Client: What surface does my minibinder cover on CelA, the cellobiose-specific phosphotransferase enzyme IIB component?

The target is: MIKIALFCAGGMSTSILVKKIREAADQKKIEVDVEAYPESTLNKRLEEGIDVALLGPQVRFKLSQLKAMCETKGVPIDVINVADYGRMNGEKVLDAALKLVEDNKTKKLEP

The starting binder is: SEDDEELISILFLLIDMLEYLIEFKEEIPDDDGDSPEVRREMEEFEEEFEEALEIFREIMRRRND

Consultant: Its two helices cover the target's hydrophobic M12, F61, V82, Y85 and M88, along with polar Q58 and positively charged K20, R60 and R87. All structures and outcomes here are computed estimates, not measurements.

Client: The first candidate mutates the binder with F12M, F24Y and E44D. Is that deleterious?

Consultant: No, it is predicted to be about neutral, so the starting design remains the baseline. Position 12 loses its packing against target M12, while the tyrosine still meets target F61 and the shorter acid keeps the salt bridge to target R60.

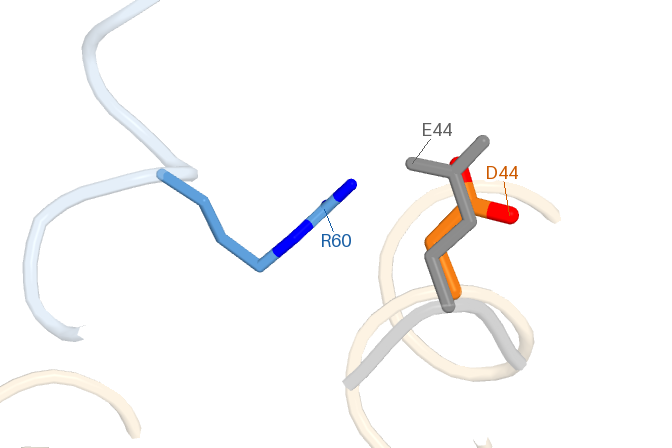
E44D beside target R60, with the old side chain gray, the new one orange and the target blue. Only one of the repeated predictions is pictured each time, with dashes for its possible hydrogen bonds; the text counts only contacts that most of the models share.

Client: Is Y20G likely to hurt the interaction?

Consultant: No, it is expected to help, and it becomes the baseline. Glycine gives up tyrosine's packing against target A9, Q58 and V59 and its hydrogen bond to target E39. However, binder S9 now reaches target S13, and binder M17 reaches target P57 and V82. Removing the ring may let the helix settle better.

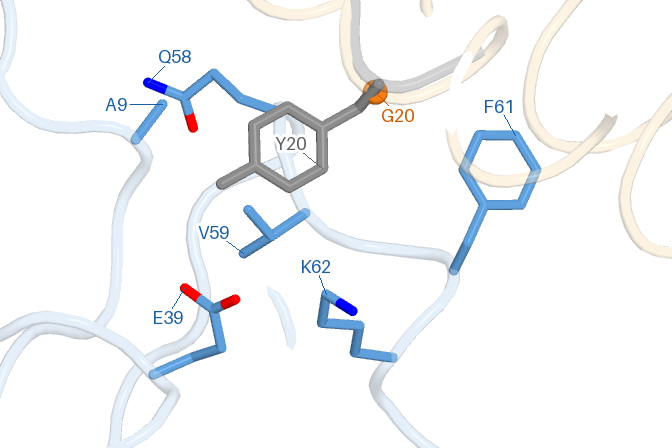
Y20G with target A9, E39, Q58, V59 and F61.

Client: Is binding enhanced by I8M, E48I and E58A?

Consultant: No, predicted binding is diminished, and the baseline stays. Position 8 loses target M12, and the salt bridges to target R60 and R87 disappear. Losing those charge pairs plausibly matters, though no mutation is isolated.

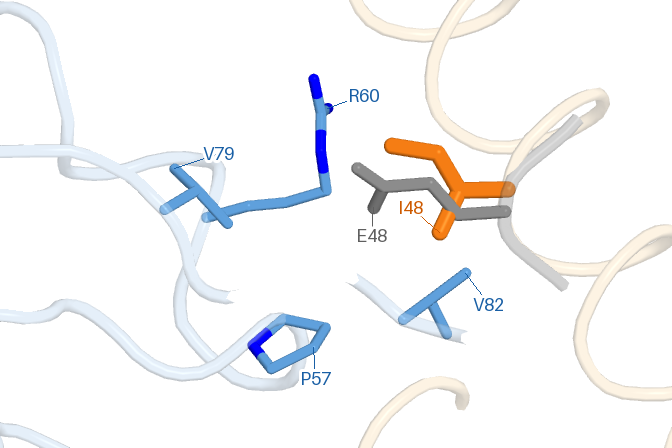
E48I with target P57, R60, V79 and V82.

Client: Summarise the consequence of S9F, L13F and D16E.

Consultant: Enhanced binding is predicted, and all three carry forward. Binder F9 adds target I16, Y85 and G86 to serine's contacts, while F13 adds target V82 and G86 to leucine's. The longer acid, E16, gains hydrogen bonds to target S13 and Q58. Broader packing and better polar reach may both contribute.

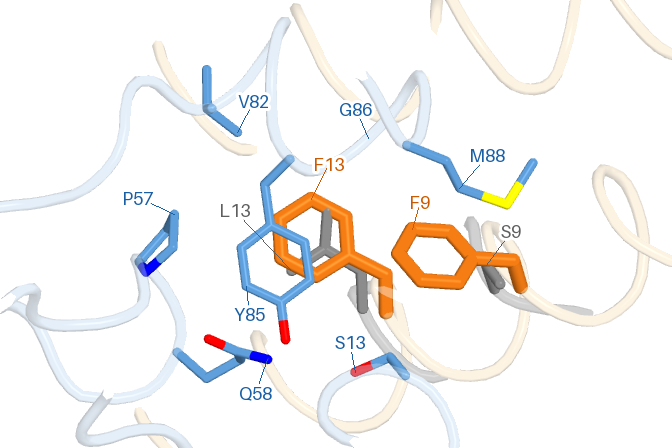
L13F and S9F with target S13, P57, Q58, V82, Y85, G86 and M88.

Client: Do F9W, E16L and L21W compromise binding relative to the baseline?

Consultant: Yes, severely in the prediction, so they are dropped. No reliable bound arrangement emerges. Tryptophan might crowd the sites of binder F9 and L21, and leucine cannot make E16's hydrogen bonds, but these are inferences.

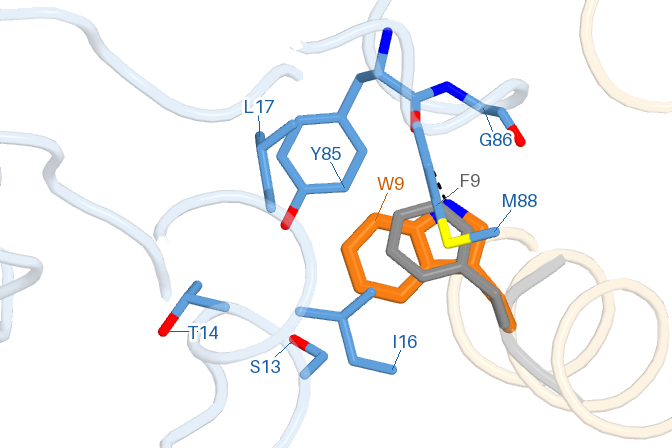
F9W with target S13, I16, Y85, G86 and M88.

Client: Is the E51W candidate expected to be a stronger binder than the baseline?

Consultant: No, it is modelled as weaker and is not kept. Tryptophan retains glutamate's contact with target V82 and adds target A83, so the contacts do not explain the decline.

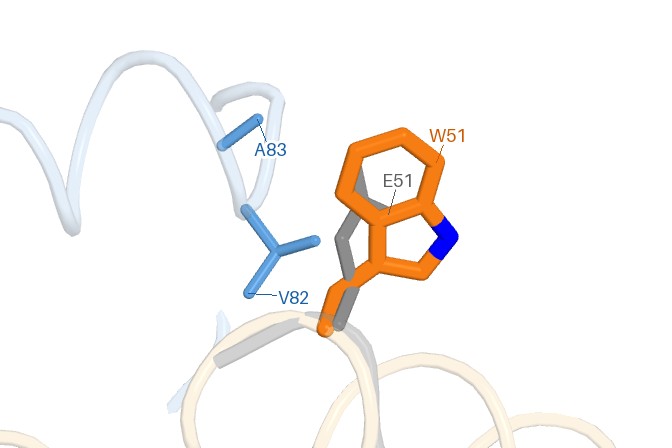
E51W with target V82 and A83.

Client: Are E44M, F45V and E58W deleterious?

Consultant: Yes, they are predicted to be, and the baseline stands. Salt bridges to target R60 and R87 give way to methionine packing and a glancing tryptophan contact. Position 45 shifts from target F61 to R60, and binder L21 also loses target F61. Any of these losses could contribute.

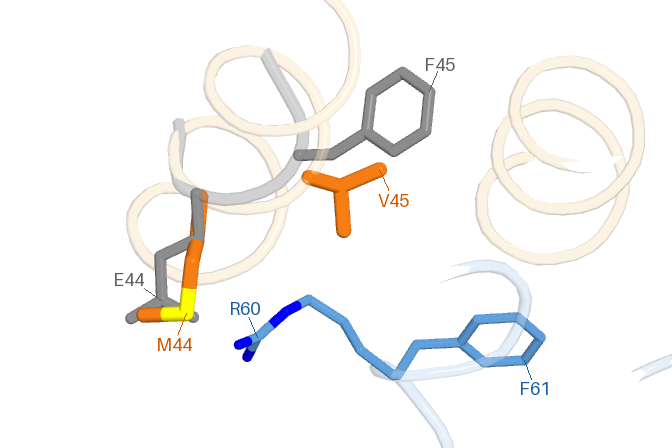
F45V and E44M with target R60 and F61.

Client: Is E16L alone likely to hurt?

Consultant: Yes, the computed penalty is large, so E16 stays. Leucine still lies against target A9 and Q58 but forfeits the hydrogen bonds to target S13 and Q58. Other contacts rearrange too, yet this single mutation suggests that the site needs a hydrogen-bond acceptor.

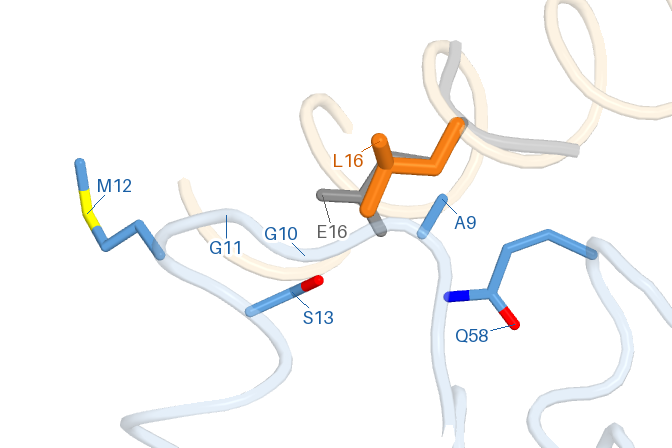
E16L with target A9, G11, M12, S13 and Q58.

Client: Does I10F enhance binding?

Consultant: No, predicted binding is greatly diminished, and I10 is retained. Either side chain touches target G86, but with phenylalanine, binder I55 loses its contact there. Perhaps the ring is too bulky for such a close approach to the target's backbone.

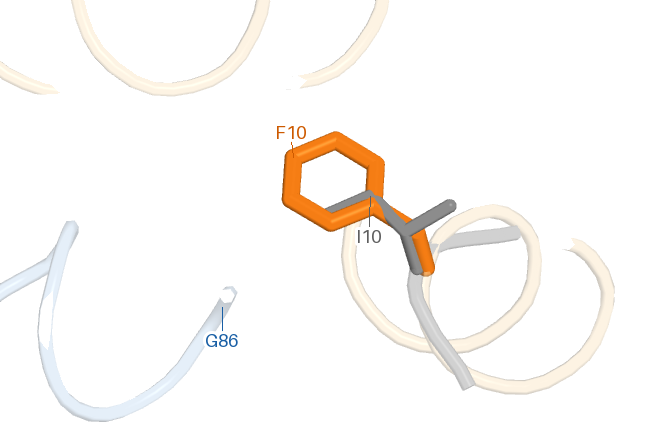
I10F beside target G86.

Client: What is the consequence of F9L, F13Y and E58D?

Consultant: Sharply reduced binding is predicted, so none is kept. Leucine misses target Y85 and G86, while tyrosine loses target Q58. That glutamine also loses its hydrogen bond from binder E16 and its packing with binder M17. The salt bridge to target R87 survives, so suspicion falls mainly on the first helix.

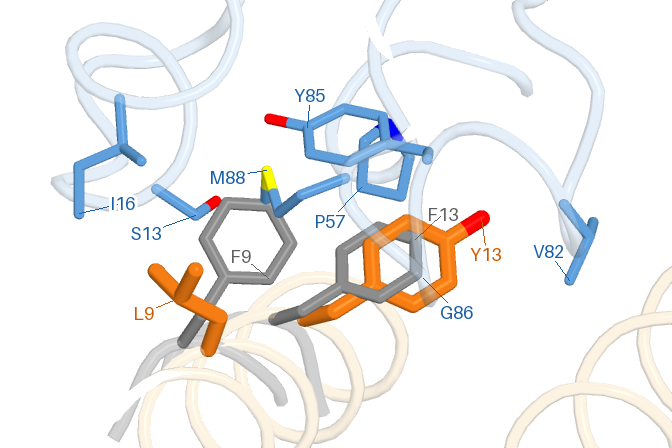
F13Y and F9L with target S13, I16, P57, V82, Y85, G86 and M88.

Client: Do E6D, F13S and G20S compromise binding?

Consultant: Yes, the prediction is far worse, with no dependable placement of the binder, and the baseline holds. Serine probably cannot replace binder F13's broad contact around target P57, V82 and Y85, although the other mutations may share the blame.

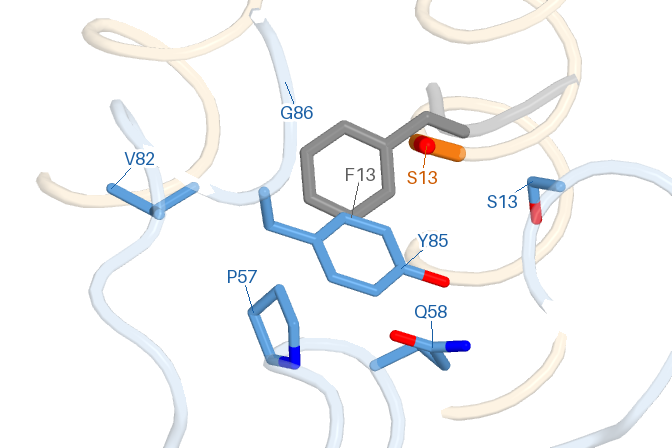
F13S with target S13, P57, Q58, V82, Y85 and G86.

Client: Is the P29E candidate predicted to bind more strongly?

Consultant: No, it comes out roughly equivalent and is not adopted. Neither residue at this loop position makes lasting contact with the target, and the contact changes elsewhere appear to balance.

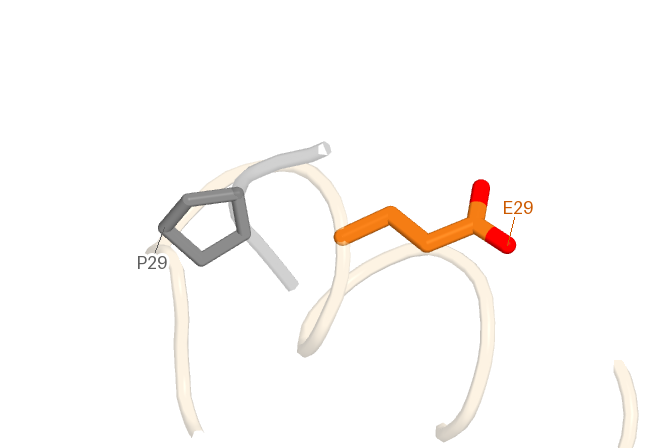
P29E, with no target residue close enough to draw.

Client: Are E6Q, E41V and R63L deleterious?

Consultant: No, they are predicted to be advantageous and join the baseline. Neutral Q6 rests against target M88, which glutamate only grazed. V41 offers target F61 a nonpolar partner in place of an acid, while position 63 stays off the interface. Less charge beside hydrophobic residues may help, despite lost salt bridges to target R60 and K62.

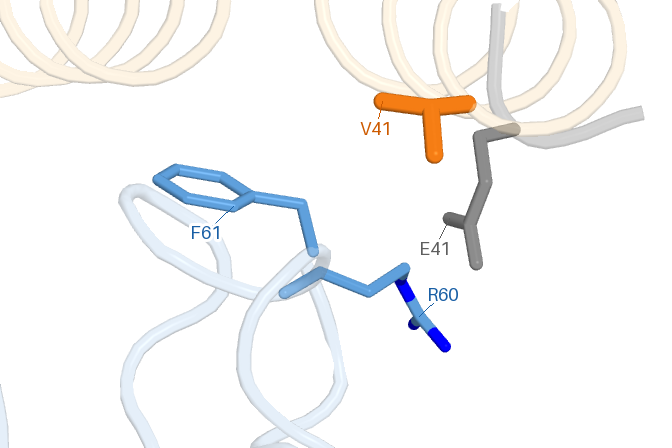
E41V with target R60 and F61.

Client: Are D3T, F12M and E43R likely to hurt?

Consultant: No, they are expected to help, and all carry forward. Binder M12 lies against the target's own M12, as phenylalanine did, and positions 3 and 43 have no persistent target contact before or after. The contacts leave this gain unexplained, and F12M also appears in an earlier neutral candidate.

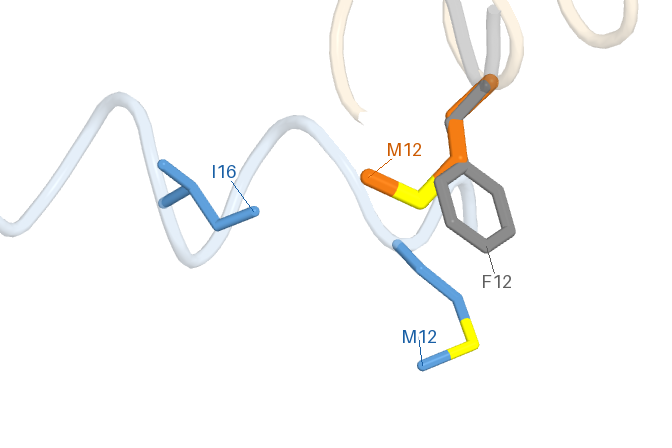
F12M with target M12 and I16.

Client: Is binding enhanced by E27I, E48A and F56K?

Consultant: No, modelled binding is essentially unaltered, so the baseline stays. Alanine keeps target V82 but loses target R60, which pairs with binder E44 instead. Binder I27 and F45 gain packing against target F61, possibly compensating as well. Position 56 remains out of contact.

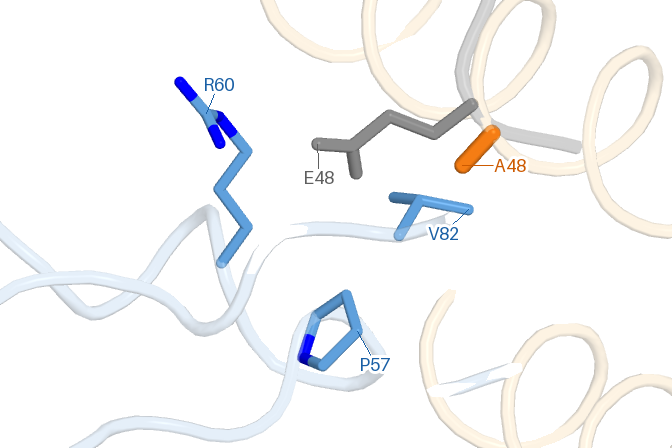
E48A with target P57, R60 and V82.

Client: Summarise the consequence of E48S, E51D and I55F.

Consultant: Greatly reduced binding is predicted, with no trustworthy bound structure, and they are discarded. Shortening binder E48 and E51 could sacrifice contacts with target R60 and V82. Phenylalanine might also overfill isoleucine's place against target A83, G86 and R87. These effects cannot be separated.

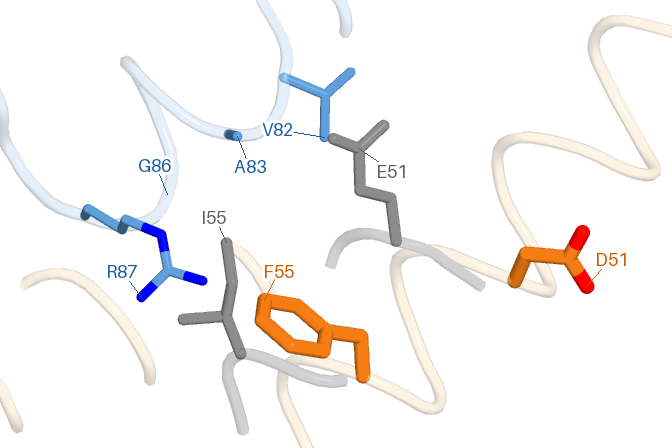
I55F and E51D laid onto the earlier design's pose, with target V82, A83, G86 and R87.

Client: Which design is best overall?

Consultant: The one carrying D3T, E6Q, S9F, F12M, L13F, D16E, Y20G, E41V, E43R and R63L. It is predicted to be far better than the start, with a confidently modelled interface.

Its sequence is: SETDEQLIFILMFLIEMLEGLIEFKEEIPDDDGDSPEVRRVMREFEEEFEEALEIFREIMRRLND

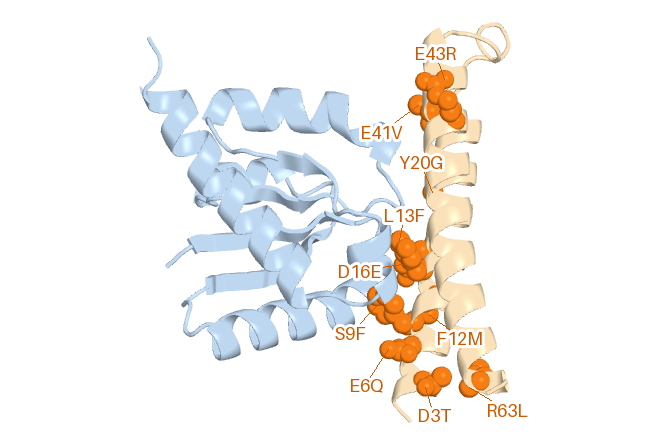
The final complex, with the target pale blue, the binder pale orange and side chains that differ from the start as orange spheres.

Client: What does this target want from a binder?

Consultant: The predictions favor phenylalanines at binder positions 9 and 13, covering the patch around target Y85 and G86. They favor glutamate at 16, which hydrogen-bonds to target S13 and Q58 and to the backbone of target M12 and S13. At 20, glycine is preferred to bulky tyrosine.

Around that core, the favored design places isoleucines 10 and 55 against target G86, Q6 against target M88, and F24 and V41 against target F61. Binder E48 and E58 pair with target R60 and R87, although E48 appears replaceable when other contacts compensate.

The predictions argue against leucine at 16, phenylalanine at 10 and tryptophan at 51, each unfavorable alone. Replacing the phenylalanine at 9 or 13 also looks risky, though that evidence comes only from combined mutations.